# Side-chain substitutions in a minibinder against an anti-sigma factor antagonist

The target is an anti-sigma factor antagonist from Mycobacteriaceae.

Target sequence: MDQRPPFPIVVGGRNNDCVISQEAIGRVVVVSVAGVLDMLTSPQLEAGIAEALQKGPSAVIIDLTDVNFLASAGMSALLAARDQVGPAIRFAVVADSPATSRPLTLVGLADVIGLHRTVSDARAAVEE

Starting 70-residue binder: SPPTIRERIKSVLKRLSILPKLRLEFKRTGKKEEILAAIEDFYEKTAKTDPNREALEYGVEVLTSIVENN

Backbone model:
């Protein structure tokens, strides 16, 4: 009977490793997400956007540059984030990786959320 | 009447939702062969014939790679 090389690794108890940070650049708030965006971590994004909106911004940009896994629940959360921000405040998402922009494009979200490759491009779009 | 763009997106995301659950189950259990079989079952029963198959196939590709490399 074949013995497996190291027993199935104990998948770490943390499966929601996500860091949210934000920075105001003029009247634009950039909410940056690092790590995993999924069902377990999307509440952190929701809370971060609520905090950003308290600043009365003209625009909110969600920066996914450091996201290494974007689950379907994470994509649902981005759609919900668009709605949470509302039509009066400009909204964009930054993503340019196989883990983020490609799934967003394939599911049809790119135009809905205002997908851009860089924060610079997103800022240009929302500041006009 | 035809579904709106948002309704179509939500439908695709719902179909994709099994894959993140399988990822979390893999992280919890480490049962690589069982998870790979479940991914293949999803592909055969769902992704292969779905009108949004490209998105579903990409999700399968990403998850298979994660499981195979861990």

The site combines helical surface, including target Met75, Leu79, Pro103, Leu106 and Val107, with loop residues such as Leu40, Phe69 and Ala71. The binder meets it with helices 1 and 3. All structures and binding outcomes here are computed, not measured in the laboratory. Each trial modifies the incumbent, the best binder so far, and is compared with it.

## Trial 1: L13I and S17L

In helix 1, binder Leu13 rests against target Ser72, Met75, Ser76 and Val107, while binder Ser17 grazes Ser72. There is reason to expect that L13I with S17L makes binding much weaker, and neither is kept. No reliable complex emerges. Isoleucine's branching near the backbone may fit poorly, or the added leucine may crowd the interface.

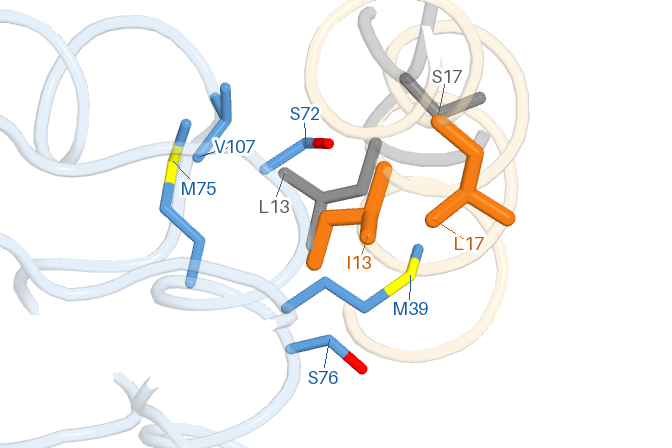
L13I and S17L near target Met39, Ser72, Met75, Ser76 and Val107, with old side chains gray, new ones orange and target residues blue. These views use one predicted model apiece and draw its polar contacts as dashes; the text follows the consensus of the predictions, so the two can differ.

## Trial 2: L16F and I66F

Binder Leu16 lightly contacts target Ser72, Met75 and Val107, and binder Ile66, in helix 3, lies against target Phe69. The predicted effect of L16F with I66F is strongly unfavorable, so the incumbent stands. The variant cannot be placed with confidence, perhaps because one or both rings are too bulky.

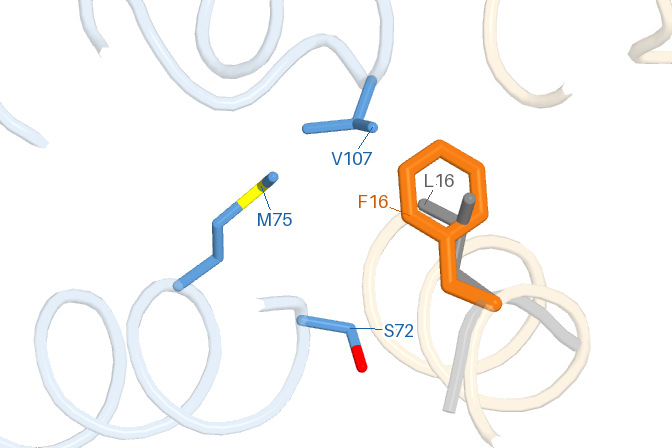
L16F beside target Ser72, Met75 and Val107.

## Trial 3: R6N, S17L and R23M

Along helix 1, binder Arg6 forms a salt bridge with target Asp83, Ser17 skims target Ser72, and Arg23 leans on target Phe69. R6N, S17L and R23M together greatly weaken predicted binding and are discarded. The binding geometry becomes uncertain. Losing the salt bridge is one plausible cause, although S17L also appears in trial 1.

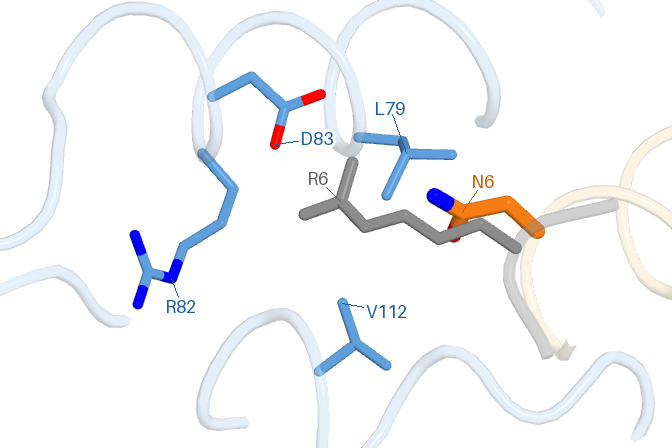
R6N near target Leu79, Arg82, Asp83 and Val112.

## Trial 4: L13P and E54S

Binder Leu13 sits among target Ser72, Met75, Ser76 and Val107, and binder Glu54, in helix 3, touches target Leu106. With L13P and E54S, modelled binding comes out far weaker than for the incumbent, which remains. No dependable arrangement is found. Proline lacks the backbone NH that a helix needs, making it the likelier cause.

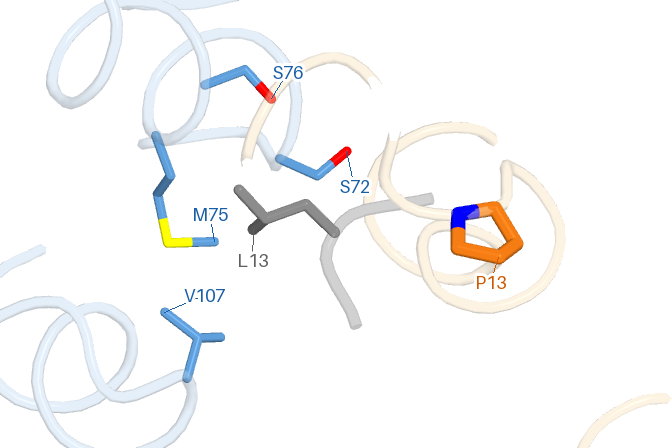
L13P, overlaid on the earlier design's pose, with target Ser72, Met75, Ser76 and Val107.

## Trial 5: V12L

Binder Val12, in helix 1, contacts target Val107. Following V12L, the complex is predicted to be more stable, and this variant becomes the incumbent. Leucine meets the same target residue, so the contacts alone do not explain the gain. It may help that leucine favors helices more than valine does.

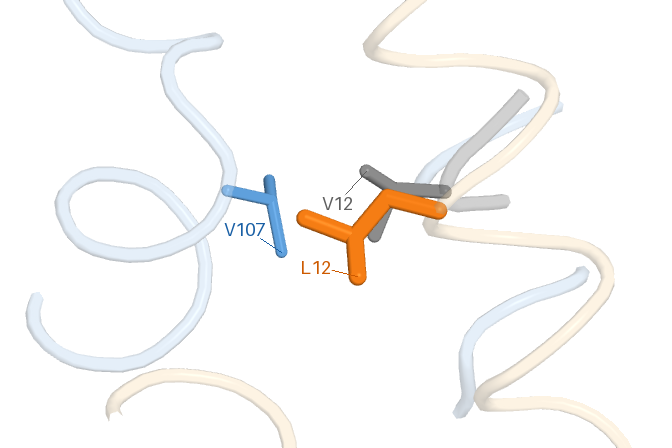
V12L next to target Val107.

## Trial 6: P20D and Y58H

Binder Pro20, in helix 1, touches target Ala71. Binder Tyr58, in helix 3, hydrogen-bonds to the backbone of target Pro98 and lies against Arg102, Pro103 and Leu106. According to the prediction, P20D with Y58H makes the binder better at holding the target, and both are carried forward.

Asp20 contacts target Ala71 and Ser72 and hydrogen-bonds to the backbone of Ser72 and Ala73. These residues begin a target helix, where free NH groups generally welcome a carboxylate. His58 keeps only target Arg102 and Leu106. Binder Arg23 gains a salt bridge with target Asp38, and binder Leu24 reaches target Met39. Helix capping is an attractive explanation, but the pair is not separated.

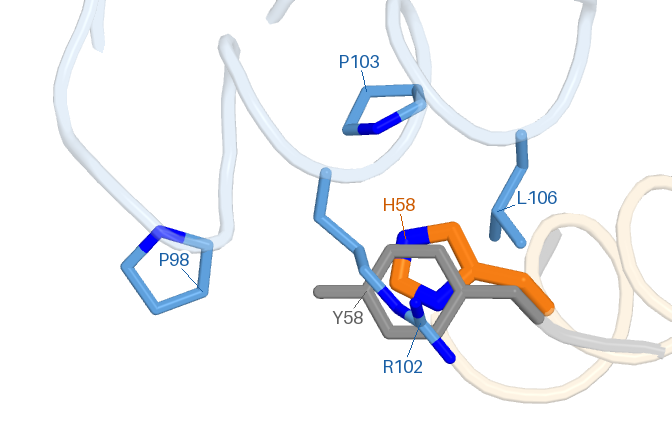
Y58H with target Pro98, Arg102, Pro103 and Leu106.

## Trial 7: R8K, T49K and G59M

Binder Arg8, Thr49 and Gly59, in helices 1, 2 and 3 respectively, have no persistent target contact. R8K, T49K and G59M can be expected to make binding stronger, and all three enter the incumbent.

Neither lysine engages the target, but Met59 reaches target Pro103. Binder His58 now hydrogen-bonds to the target Pro98 backbone, binder Arg23 meets target Val36, and binder Val62 meets target Phe69, while binder Leu24 leaves target Met39. Replacing glycine may steady helix 3 and fill space, though the lysines could also contribute.

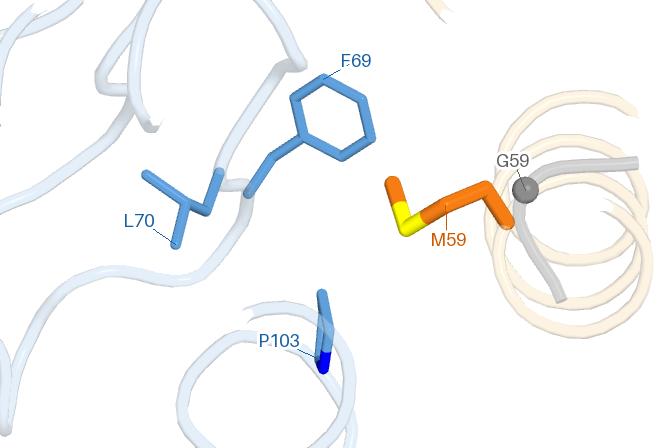
G59M near target Phe69, Leu70 and Pro103.

## Trial 8: L12Y, L13P and A55F

Binder Leu12 touches target Val107, and binder Ala55, in helix 3, touches target Leu106. Binder Leu13 contacts target Met75, Ser76 and Val107, with a backbone hydrogen bond to Ser72. The computed effect of L12Y, L13P and A55F on binding is highly unfavorable, and the set is dropped.

The binder shifts. Phe55 spreads over target Met75, Pro103, Leu106 and Val107, Pro13 moves to target Met39, and Tyr12 has no lasting partner. Binder Arg6 loses target Asp83, and binder Ile9 loses target Gly108 and Leu109. Proline or the new bulk probably displaces helix 1.

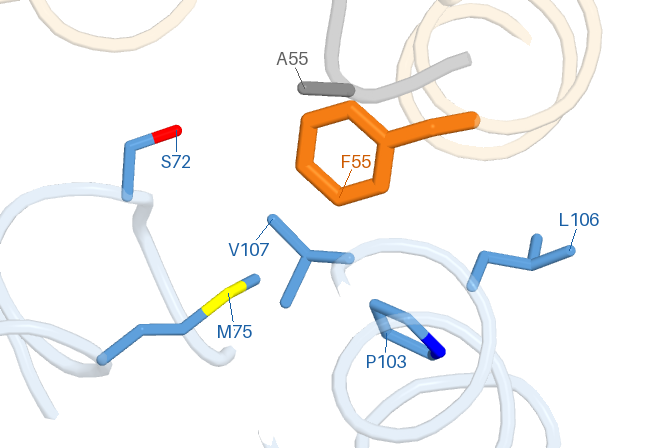
A55F, with the old binder overlaid on the new pose, near target Ser72, Met75, Pro103, Leu106 and Val107.

## Trial 9: H58F and M59Q

Binder His58 bonds to the target Pro98 backbone and contacts Arg102, Pro103 and Leu106, while binder Met59 rests on Pro103. H58F with M59Q leaves predicted binding essentially unchanged, so the incumbent is retained. Phe58 keeps the packing without the hydrogen bond, and Gln59 only brushes target Leu70, Met75 and Pro103. Ring packing may therefore matter more than that bond.

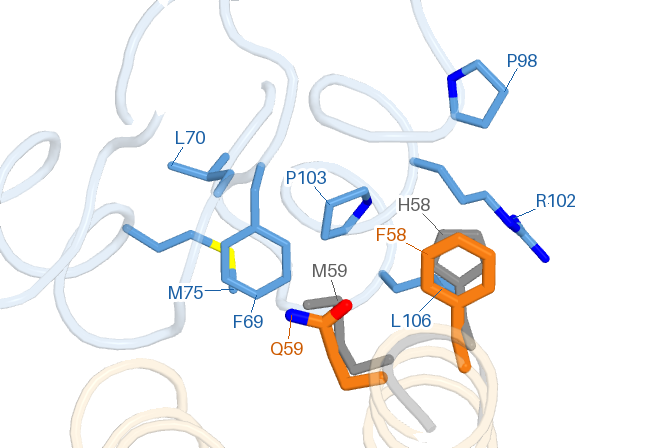
H58F and M59Q among target Phe69, Leu70, Met75, Pro98, Arg102, Pro103 and Leu106.

## Trial 10: I9Y, S17A and E54D

Binder Ile9 lies against target Gly108 and Leu109, and binder Ser17 grazes target Ser72. Binder Glu54 pairs with target Arg102 and touches Leu106. With I9Y, S17A and E54D, computed binding is far below the incumbent's, and none is adopted.

Tyr9 keeps target Leu109 and hydrogen-bonds to the Gly108 backbone, while Ala17 still grazes Ser72. Asp54 loses the salt bridge and most of its Leu106 contact. Binder Ile5 gains target Val112, but binder Lys10 and Leu13 lose target Leu79 and Val107, respectively. Aspartate may be too short, and tyrosine may unseat helix 1.

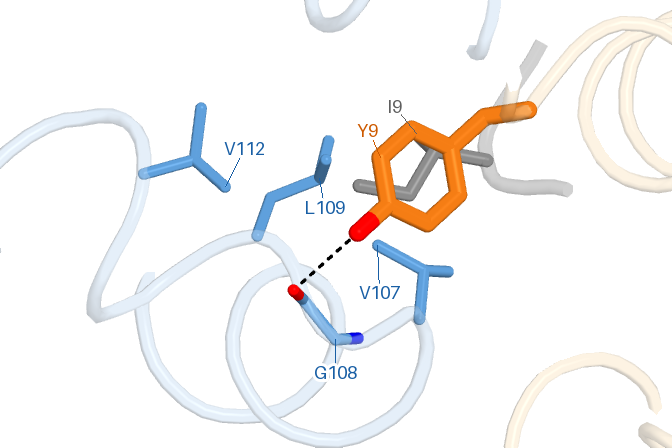
I9Y beside target Val107, Gly108, Leu109 and Val112.

## Trial 11: L12V, K27L and M59R

Binder Leu12 contacts target Val107, binder Lys27 forms a salt bridge with target Asp17, and binder Met59 touches target Pro103. Following L12V, K27L and M59R, the modelled complex is about equally stable, and the incumbent stays.

Val12 keeps target Val107. Leu27 meets target Val11 and makes a backbone hydrogen bond to Arg14, while Arg59 lies on target Phe69 and bonds to the Leu70 backbone. These gains may offset reversing V12L and losing binder Asp20's bond to target Ala73.

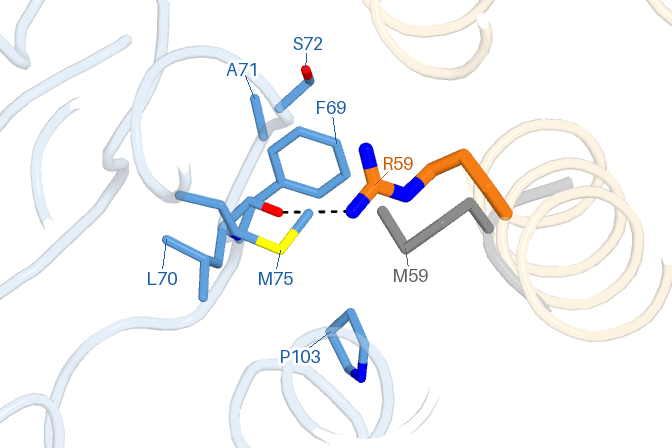
M59R near target Phe69, Leu70, Ala71, Ser72, Met75 and Pro103.

## Trial 12: D20E and E54A

Binder Asp20 caps the target helix at Ser72 and Ala73, and binder Glu54 engages target Arg102 and Leu106. According to the prediction, D20E with E54A makes the binder worse at holding the target, and both are set aside.

Glu20 hydrogen-bonds to target Ser72 and the backbone of Met39 and Ala73, but approaches the negatively charged Asp38. Ala54 loses the salt bridge and scarcely reaches Leu106. Repulsion, the missing bridge, or both may outweigh the new bonds.

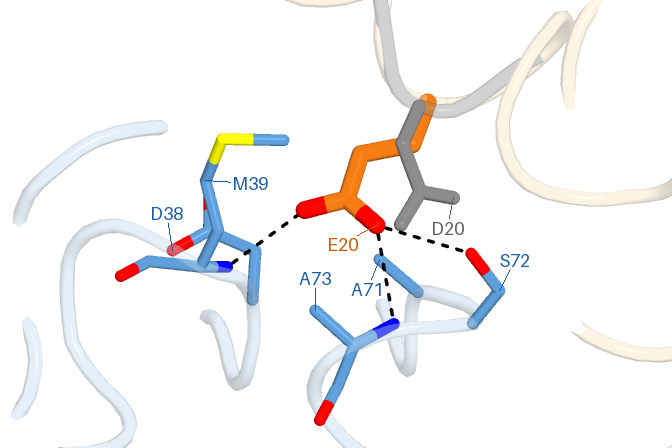
D20E with target Asp38, Met39, Ala71, Ser72 and Ala73.

## Trial 13: L16D

Binder Leu16 makes only glancing contact with target Ser72, Met75 and Val107. There is reason to expect that L16D makes binding much weaker, and it is not kept. No trustworthy complex is obtained. Aspartate may bury charge beside nonpolar surface or destabilize the binder itself, so light contact need not mean a position is free to vary.

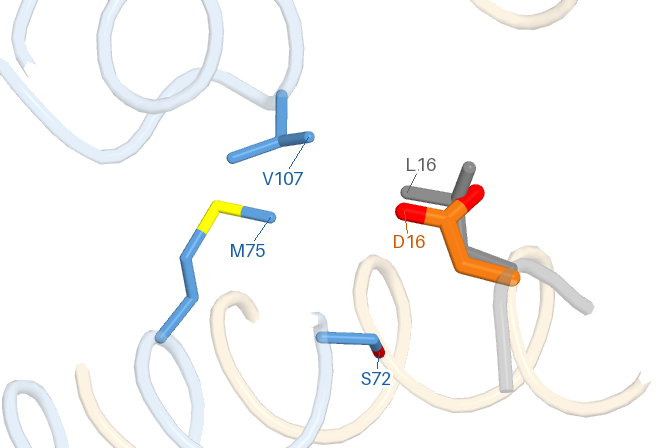
L16D, overlaid on the earlier design's pose, near target Ser72, Met75 and Val107.

## Trial 14: L12E

Binder Leu12 rests on target Val107. The predicted effect of L12E on binding is roughly null, and leucine is retained. Glu12 hardly reaches Val107, but binder Asn52 gains a hydrogen bond to the target Leu106 backbone, and binder Leu13 settles against target Ser72. Position 12 may be exposed enough to accept charge, and glutamate, like leucine, suits a helix.

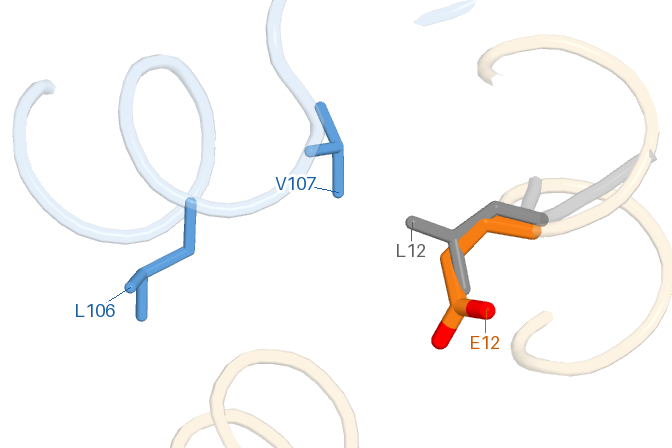
L12E beside target Leu106 and Val107.

## Trial 15: D20Q and V62G

Binder Asp20 bonds to the backbone of target Ser72 and Ala73, and binder Val62 contacts target Phe69. D20Q with V62G weakens modelled binding, leaving the incumbent in place. Gln20 touches target Ala71 and Ala73 but bonds to the Met39 backbone instead, and Gly62 loses Phe69. Loss of the cap, lost packing and a more flexible helix 3 could each contribute.

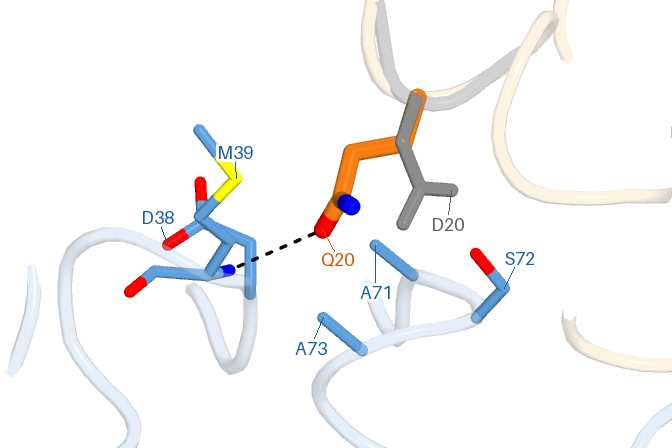
D20Q near target Asp38, Met39, Ala71, Ser72 and Ala73.

## Trial 16: D20N

Binder Asp20 touches target Ala71 and Ser72 and caps the adjoining helix. With D20N, predicted binding comes out weaker than for the incumbent, so aspartate stays. Asn20 keeps only the Ala71 contact and loses the hydrogen bonds. Because the two side chains are nearly the same size, this single substitution points to the carboxylate as the useful feature.

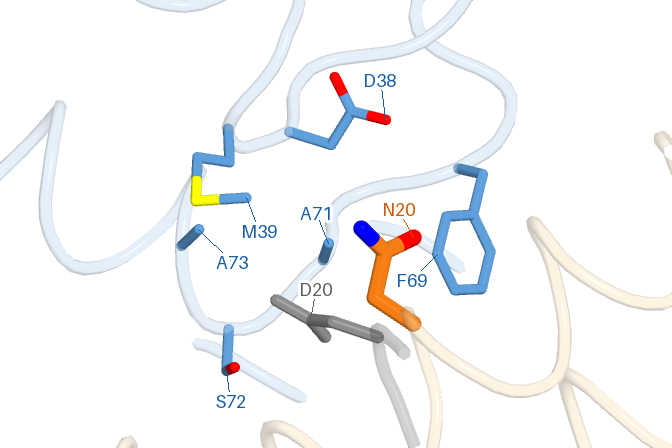
D20N with target Asp38, Met39, Phe69, Ala71, Ser72 and Ala73.

## Trial 17: R6M, D20Q and R23L

Binder Arg6 pairs with target Asp83, and binder Asp20 bonds to target Ser72 and Ala73. Binder Arg23 pairs with target Asp38 while contacting Val36 and Phe69. Following R6M, D20Q and R23L, the computed complex is far less stable, and the variant is discarded.

Met6 contacts target Leu79 and Val112, Gln20 keeps the backbone bond to Ala73 but not Ser72, and Leu23 keeps only Phe69. Both salt bridges disappear, and the new nonpolar contacts apparently fail to compensate.

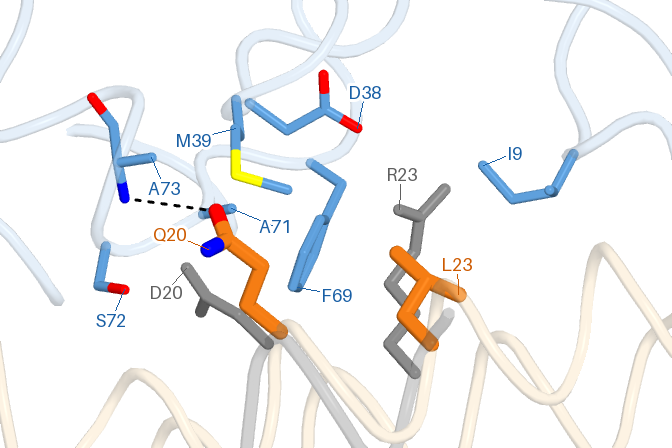
D20Q and R23L near target Ile9, Asp38, Met39, Phe69, Ala71, Ser72 and Ala73.

## The final design and the target's preferences

The best design is that of trial 7, carrying R8K, V12L, P20D, T49K, Y58H and G59M. Its interface is confidently modelled, and its predicted binding far exceeds that of the starting binder.

Final sequence: SPPTIREKIKSLLKRLSILDKLRLEFKRTGKKEEILAAIEDFYEKTAKKDPNREALEHMVEVLTSIVENN

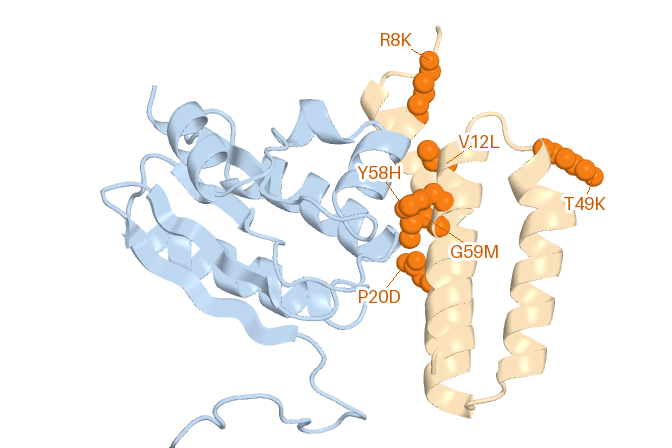
The final complex, with the target pale blue, the binder pale orange and side chains that differ from the start as orange spheres.

The predictions favor a nonpolar center, with binder Ile9, Leu13 and Leu16 facing target Met75, Val107 and Leu109, and binder Val62 and Ile66 against target Phe69. They favor a short carboxylate at binder position 20 to cap the target helix at Ser72 and Ala73. Around these, binder Arg6, Arg23 and Glu54 supply long charged side chains for target Asp83, Asp38 and Arg102, although none is tested alone. A ring suits binder position 58, beside target Pro103 and Leu106. Position 12 accepts leucine or glutamate, and position 59 appears to tolerate several long side chains.

The clearest things to avoid are aspartate at binder position 16 and asparagine at 20. Combined substitutions also argue against proline at 13, longer side chains at 20, glycine at 62, bulky aromatics in the nonpolar center, and removal of the salt bridges to target Asp83, Asp38 and Arg102.